# Reading the interface of a minibinder with 7,8-dihydroneopterin aldolase

The target is 7,8-dihydroneopterin aldolase from Francisellaceae: MQQSLFLKGLEIYVNLGCSEEEKAQRQMVKIDLELAFDESFTANDTDDLQQTICYYTLRNDIQKFCDNTSCNLIEYLAKQIYQFICAKHPTITTKYLKLIKSPPVSQIESAAFIIRN

The starting minibinder has 75 residues: SHQERDSRLYLRVTQGIMRQGIDAFENGRVEEALGIFNIILVMTQMHLEEQPDNKDFQEMLKKVKAQIKKAEAAQ

The two are predicted to dock like this:
Amino acid sequence: MQQSLFLKGLEIYVNLGCSEEEKAQRQMVKIDLELAFDESFTANDTDDLQQTICYYTLRNDIQKFCDNTSCNLIEYLAKQIYQFICAKHPTITTKYLKLIKSPPVSQIESAAFIIRN
Amino acid sequence: SHQERDSRLYLRVTQGIMRQGIDAFENGRVEEALGIFNIILVMTQMHLEEQPDNKDFQEMLKKVKAQIKKAEAAQ
């Protein structure tokens, strides 16, 4: 039996873009994630408190990584976050990562980059 | 302990990622290599904040900094 955790709309503040103005002001991006656990990951058979800490800890770890990373492109940032999660949690498979930002132009509601494993 | 097991898993995974970065660099993909090395750098620094005396993390930090310096010199 494969178990997955789906997290929708993780809010992360990032330094994204090429201009001095973009780098000086942090942008909020949203991340959707699907994390698959193998059958040997029975440590998830704990109570609700451990699940809550896992969400909070994961979001905070991603934020901390992004605090130390500056990127020009959404595609690059998405790959960096994907690889960071893989390195942080080597027993987990990131099946899906979607990184969503609002572009600076009003004709497009959002731009997103998707990694599927 | 859980911390010891997590540290060993991190180091094993990170050695594989390091090889990927070195392979990218050796094949002329310098920006790709730097991106890979940046992940190792930040992750190792985060682990050292929790375990500042961990010699394996200290050595990994030294190795990845050397790789970054080498790759930057090739740009």

The target site is mostly helical. It combines nonpolar residues (Phe65, Phe84, Ala87 and, in a loop, Pro90) with polar ones, including Lys64, Thr69, Tyr76, Gln80, Gln83 and Lys88. The binder's first helix rests Leu9 and Val13 on Pro90. Its second lays Ile39, Val42, Met43 and Met46 across the region around the two phenylalanines and pairs Glu49 with Lys64.

All structures here are modeled, and every effect on binding is a prediction rather than a measurement. Each variant is compared with its parent sequence, the best design up to that point.

## The Lys88 and Tyr76 edges

For the Y10Q variant, the predicted affinity improves greatly. On the binder's first helix, Tyr10 has no stable partner, whereas Gln10 hydrogen-bonds to the backbone of target Lys88. Binder Val13 also gains contact with target Ala87. A flexible amide plausibly reaches a backbone group that the rigid aromatic side chain cannot. Y10Q enters the parent sequence.

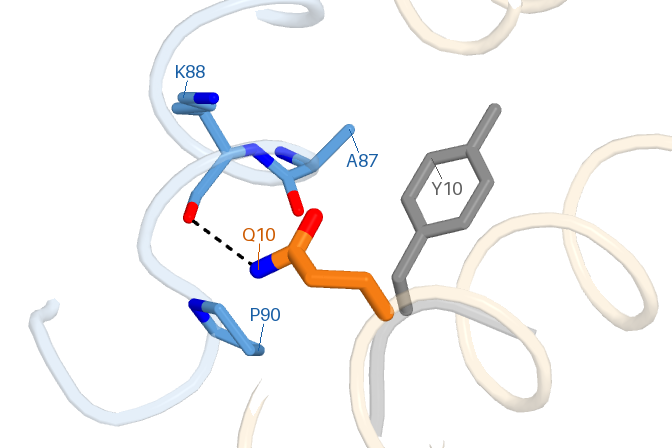
Y10Q beside target Ala87, Lys88 and Pro90, with the old side chain gray, the new one orange and target residues blue. The close-ups each come from a single predicted structure, whose polar contacts are dashed; the text follows the consensus of the predictions, so the two can differ.

Put simply, E31L is predicted to leave the binder sticking about as tightly as before. Glu31, on the second helix, only grazes target Tyr76, and Leu31 makes no lasting contact, so little is lost or gained. The parent sequence stays as it is.

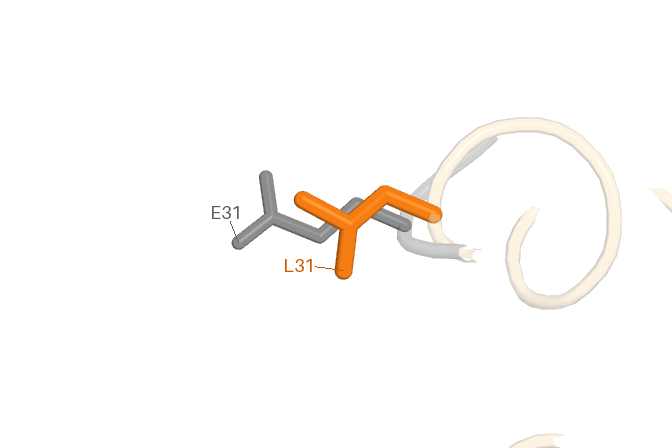
E31L, with no target residue near enough to be drawn.

## Along both helices, from Phe65 to Pro90

The affinity prediction for I39Y is a steep decline from the parent sequence. Binder Ile39 nestles among target Phe65, Gln80 and Gln83. With tyrosine there, the complex cannot be modeled reliably, so there are no new contacts to inspect. A reasonable inference is that the ring is too large for this space.

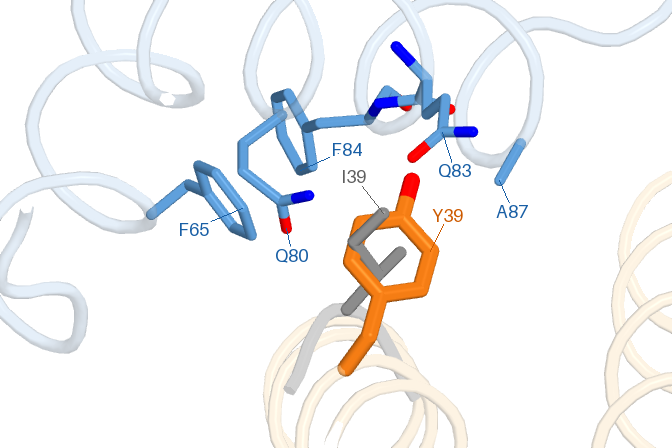
I39Y among target Phe65, Gln80, Gln83, Phe84 and Ala87.

Set against the parent sequence, the combination of L9Y, E31D and N38L is predicted to bind far worse. Binder Tyr9 still lies on target Pro90, while Asp31 loses a faint contact with target Tyr76. Binder Asn38 hydrogen-bonds to target Thr69 and Gln80, which a leucine side chain cannot do. The binder also loses the Gln10 hydrogen bond and the contacts of Val13 and Met43 with target Ala87 and Lys88, respectively. No single replacement can be assigned the whole decline.

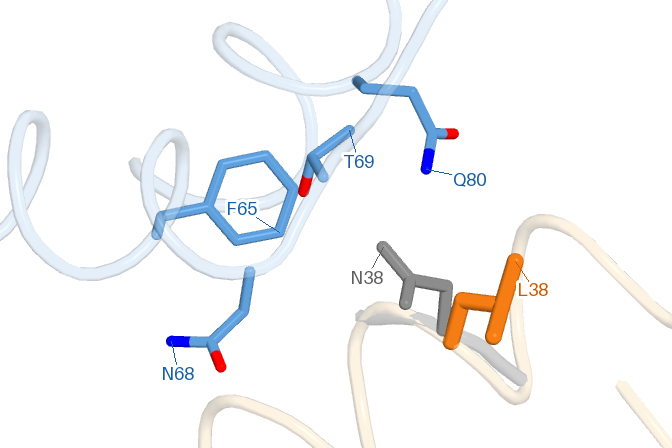
N38L near target Phe65, Asn68, Thr69 and Gln80.

The complex with the binder bearing G35V is predicted to be much looser than with the parent sequence. Binder Gly35 makes a backbone hydrogen bond to target Gln80, and Val35 presses against that residue instead. Binder Asn38 loses target Thr69, and Met43 loses target Lys88. New contacts, from binder Gln10 to target Pro90 and a salt bridge from binder Glu50 to target Lys88, do not compensate. Valine branches close to the backbone and may disturb how the helix sits.

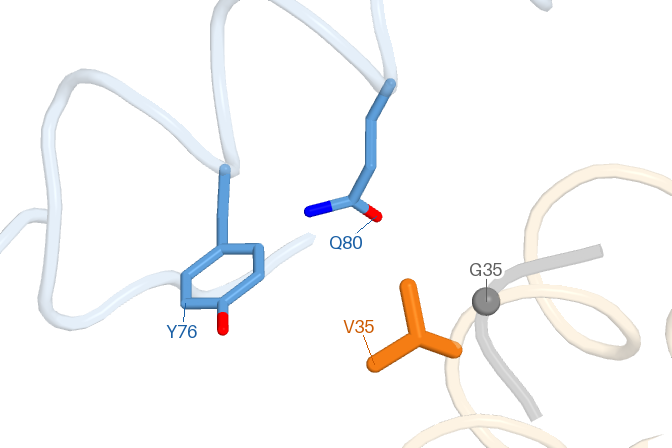
G35V beside target Tyr76 and Gln80.

Per the model, binding after Q10M and V42K moves sharply downward. No dependable arrangement of the complex emerges, so the explanation rests on chemistry. Methionine lacks the amide that links binder Gln10 to the target backbone, and lysine puts a charge where binder Val42 covers the ring of target Phe65. Either replacement, or both, could be responsible.

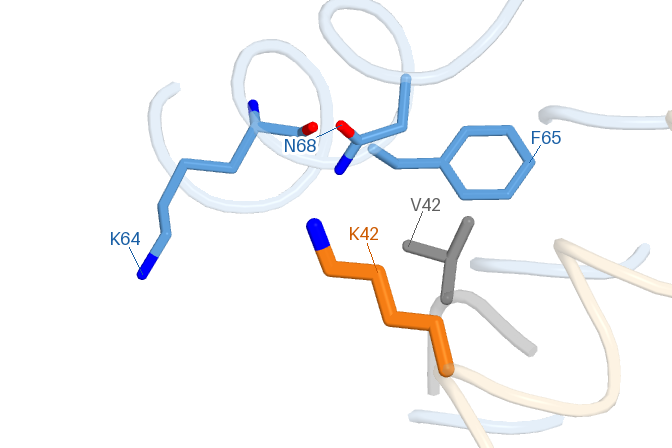
V42K near target Lys64, Phe65 and Asn68.

For the variant with L9Y alone, the predicted affinity declines. Both leucine and tyrosine lie against target Pro90, but neighboring binder Gln10 loses its bond to the backbone of target Lys88. The larger ring may shift this part of the first helix. The decline is smaller than when E31D and N38L accompany L9Y, suggesting that this pair adds a cost of its own.

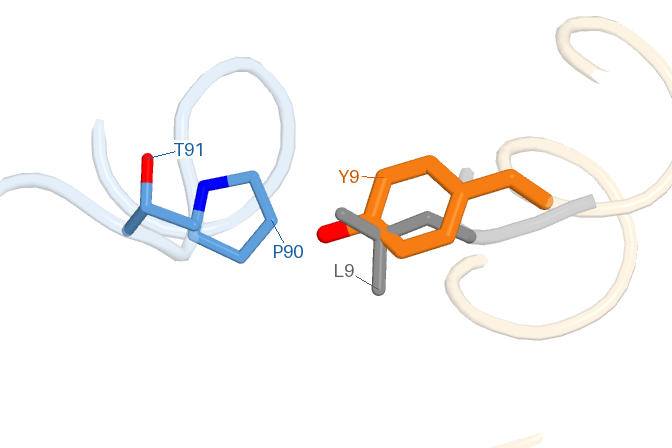
L9Y beside target Pro90 and Thr91.

In plain terms, H2S, I39M and M46L together are expected to make the binder stick less tightly. Binder position 2 has no lasting target contact in either form. Met39 keeps target Phe65 and Gln83 but trades Gln80 for Phe84, while Leu46 keeps target Asp61, Lys64 and Phe84 and adds Lys88. Binder Val42 and His47 also gain contacts. However, the hydrogen bonds from binder Gly35 to target Gln80 and from binder Asn38 to target Thr69 disappear, which may outweigh the extra packing.

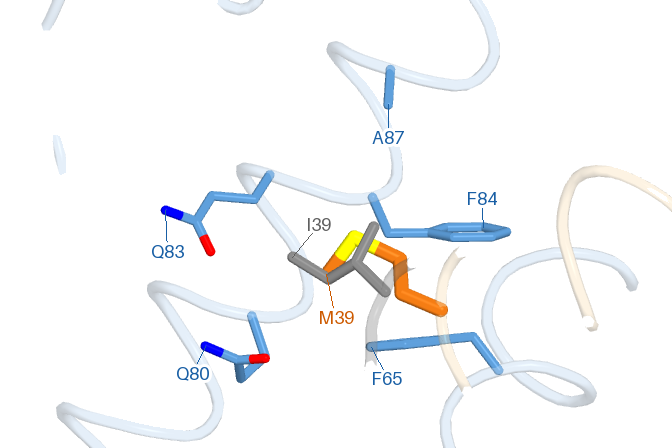
I39M among target Phe65, Gln80, Gln83 and Phe84.

The affinity prediction for E31I, G35S and M46Q is a large decline from the parent sequence. The binder cannot be placed on the target with any certainty. In the parent, Glu31 skims target Tyr76, Gly35 bonds to target Gln80, and Met46 lies across target Asp61, Lys64 and Phe84. Serine might crowd the close approach at position 35, and polar glutamine might cover Phe84 poorly, but these effects cannot be separated.

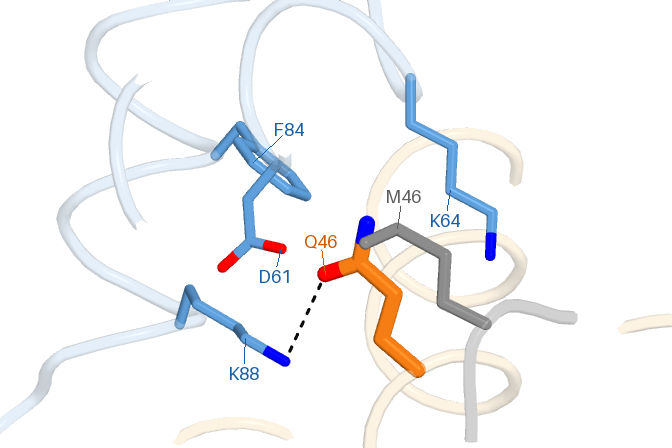
M46Q near target Asp61, Lys64, Phe84 and Lys88.

Compared with the parent sequence, L9F with Q10E is computed to bind worse. Binder Phe9 stays on target Pro90, but Glu10 loses the bond to target Lys88, and binder Val13 leaves target Ala87. Charged glutamate cannot donate a hydrogen bond to a backbone carbonyl as glutamine can, and it forms no stable salt bridge with the lysine here. The ring at position 9 may also contribute, as with L9Y.

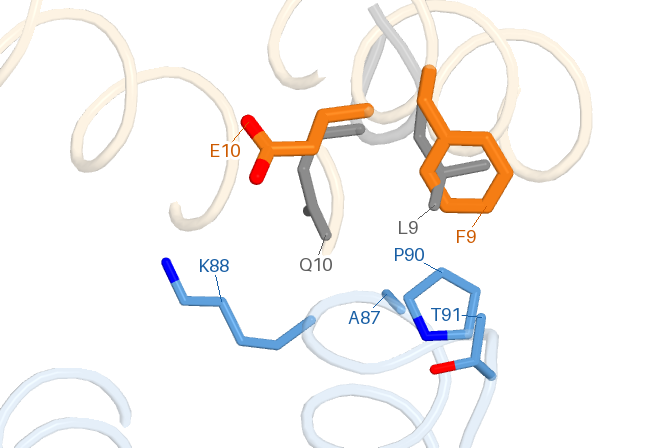
L9F and Q10E beside target Ala87, Lys88, Pro90 and Thr91.

The complex with the binder bearing I39V and M43V is expected to be tighter than with the parent sequence. Val39 retains target Phe65, Gln80 and Gln83 and adds Phe84. Val43 keeps target Phe84 and Ala87 but gives up Lys88, which binder Met46 and His47 now touch. Binder Gln10 also reaches target Pro90. Shorter nonpolar side chains may let the helix settle closer, although neither replacement is tested alone. Both join Y10Q in the parent sequence.

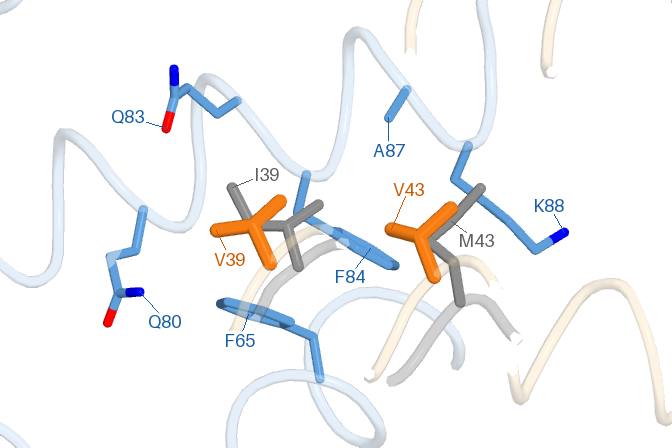
I39V and M43V facing target Phe65, Gln80, Gln83, Phe84, Ala87 and Lys88.

Modeled binding after V39R and E49D falls far below that of the new parent. Binder Asp49 preserves the salt bridge to target Lys64. Arg39 still touches target Phe65 and hydrogen-bonds to Gln80 and Gln83, but it loses Phe84. The bonds from binder Gly35 to target Gln80 and from binder Asn38 to target Thr69 vanish too. The likelier cause is the long, charged arginine, which is costly to bury even when it finds polar partners.

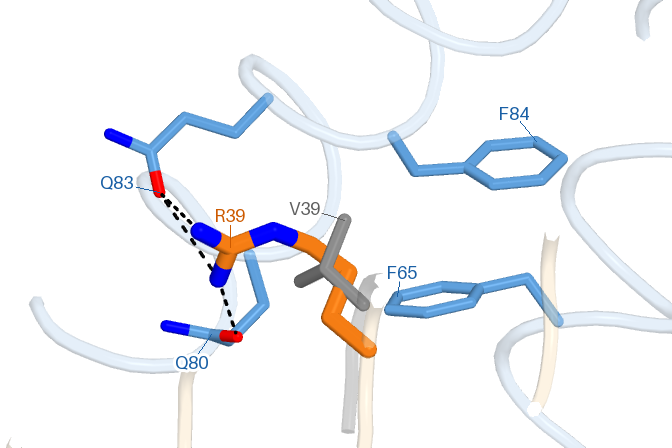
V39R among target Phe65, Gln80, Gln83 and Phe84.

## The rim, around Tyr76 and Pro90

For the variant combining Q10R, I17L and E31Q, the predicted affinity improves. Binder Arg10 keeps the backbone bond to target Lys88 and the contact with Pro90, despite bringing two positive charges close together. Binder residue 17 moves from target Ala87 to Gln83. Where Glu31 only brushes target Tyr76, Gln31 lies against it and makes both backbone and side-chain hydrogen bonds. Target Gln80 now bonds to binder Asn38 instead of Gly35, whose backbone bonds to target Tyr76.

The fuller engagement of Tyr76 is an attractive explanation, but the gain belongs to the three replacements together. All three pass into the parent sequence.

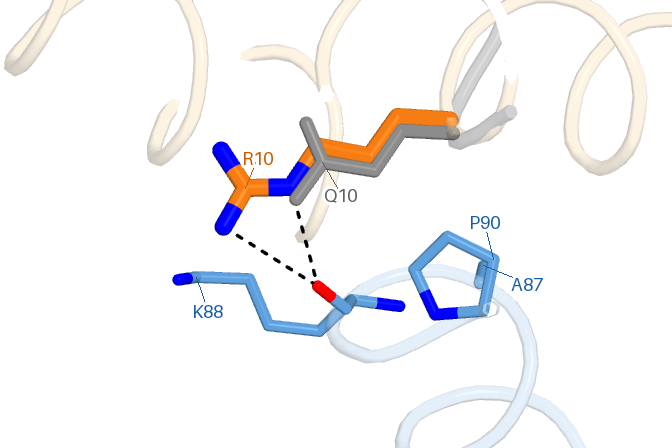
Q10R beside target Ala87, Lys88 and Pro90.

Simply stated, G35N is predicted to make the binder stick about as well as before. Asn35 rests on target Gln80 in place of glycine's backbone bond to target Tyr76, and binder Gln31 loses all its contacts with that tyrosine. The contacts do not readily explain why this costs so little. Glycine is evidently not the only option in this background, but the parent sequence keeps it.

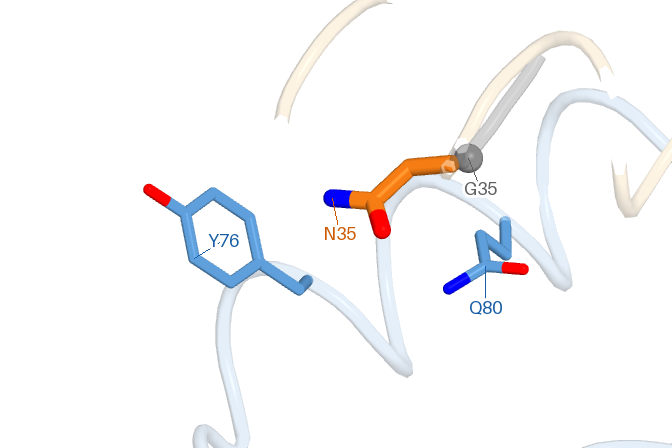
G35N beside target Tyr76 and Gln80.

The affinity prediction for L34Q shows no real departure from the parent sequence. Leucine and glutamine at this binder position both make only glancing contact with target Tyr76. Binder Gln31 loses its side-chain hydrogen bond to Tyr76, which suggests that this bond contributes little by itself. Leu34 is retained.

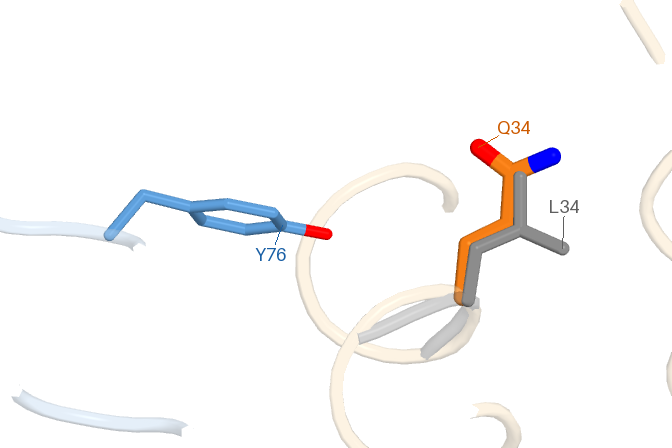
L34Q near target Tyr76.

Against the parent sequence, Q31Y comes out roughly equivalent in computed binding. Binder Tyr31 keeps the backbone bond and packing with target Tyr76 but lacks the side-chain bond, while binder Glu32 gains a salt bridge to target Lys79. These changes may offset each other, or both may be minor, as polar contacts often are when water competes for them. Gln31 stays.

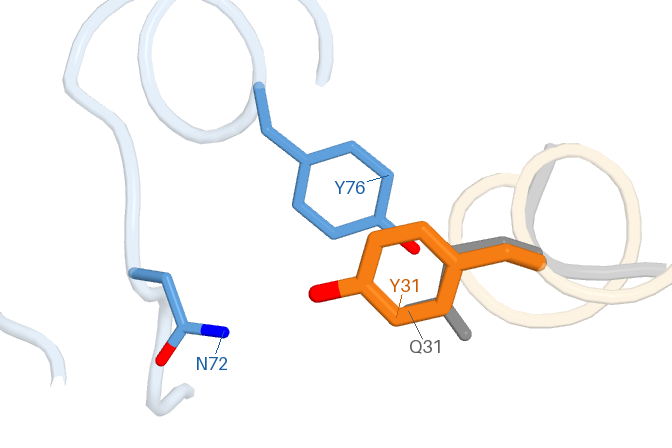
Q31Y near target Asn72 and Tyr76.

The complex with the binder bearing R10V, I36V and E49D is predicted to be about as tight as with the parent sequence. Val10 keeps target Pro90, losing both the bond to target Lys88 and the nearby like charge. Binder position 36 remains at the fringe of target Gln83, and Asp49 no longer pairs with target Lys64. Binder Leu17, Val42 and Glu50 also lose contact with target Gln83, Asn68 and Lys88, respectively. Relief of charge repulsion may offset some losses, but the contacts leave this result largely unexplained. The parent sequence is unchanged.

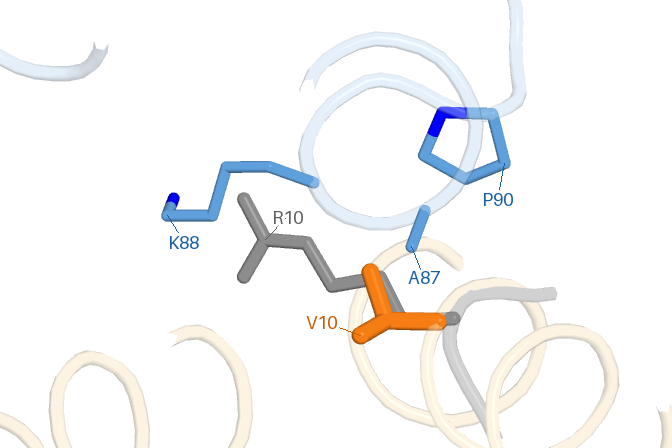
R10V beside target Ala87, Lys88 and Pro90.

According to the model, binding after G35F moves downward. Binder Phe35 spreads over target Tyr76, Lys79, Gln80 and Gln83, and its backbone bonds to Gln80 instead of Tyr76. Meanwhile, binder Gln31 loses its hydrogen bonds to target Tyr76, and binder Leu17 leaves target Gln83. The ring seems to gain its contacts by displacing those of its neighbors, and it is not carried forward.

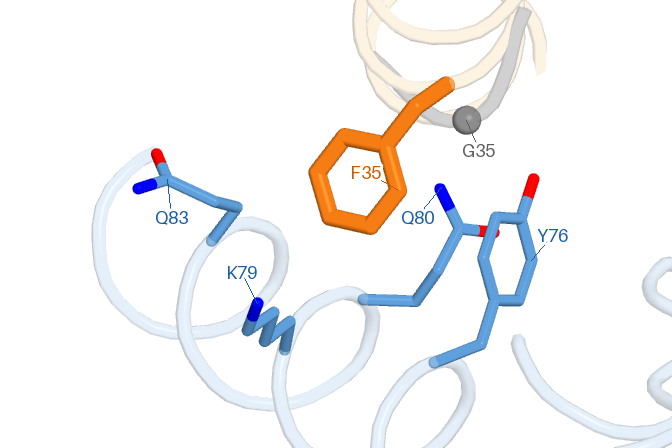
G35F among target Tyr76, Lys79, Gln80 and Gln83.

## The whole interface

The best design overall carries Y10R, I17L, E31Q, I39V and M43V. Its interface is modeled with confidence, and it is predicted to bind far better than the starting design.

Its sequence is: SHQERDSRLRLRVTQGLMRQGIDAFENGRVQEALGIFNVILVVTQMHLEEQPDNKDFQEMLKKVKAQIKKAEAAQ

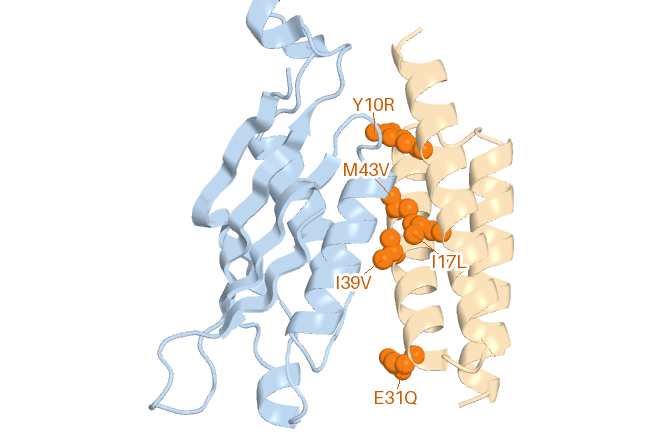
The final complex, with the target pale blue, the binder pale orange and side chains that differ from the start shown as orange spheres.

The predictions favor a compact nonpolar strip over target Phe65, Phe84 and Ala87, supplied by binder Val39, Val42, Val43 and Met46. Beside it, they favor keeping the amide of binder Asn38, which bonds to target Thr69 and Gln80. Every variant with a longer or bulkier residue at position 39 fares worse, as do combinations that put lysine at 42, glutamine at 46 or leucine at 38. Binder position 35 suits glycine and tolerates asparagine, while valine and phenylalanine are disfavored.

Near target Pro90, the predictions favor leucine over an aromatic ring at binder position 9. Position 10 does well with a flexible hydrogen-bond donor, glutamine or arginine, facing the backbone of target Lys88, although valine is tolerated in one combination. Binder positions 31 and 34 accept varied side chains, and the salt bridge from position 49 appears dispensable in at least one setting. Above all, the predictions favor keeping bulk and charge out of the middle of the second helix's binding face, even when a larger side chain offers new contacts.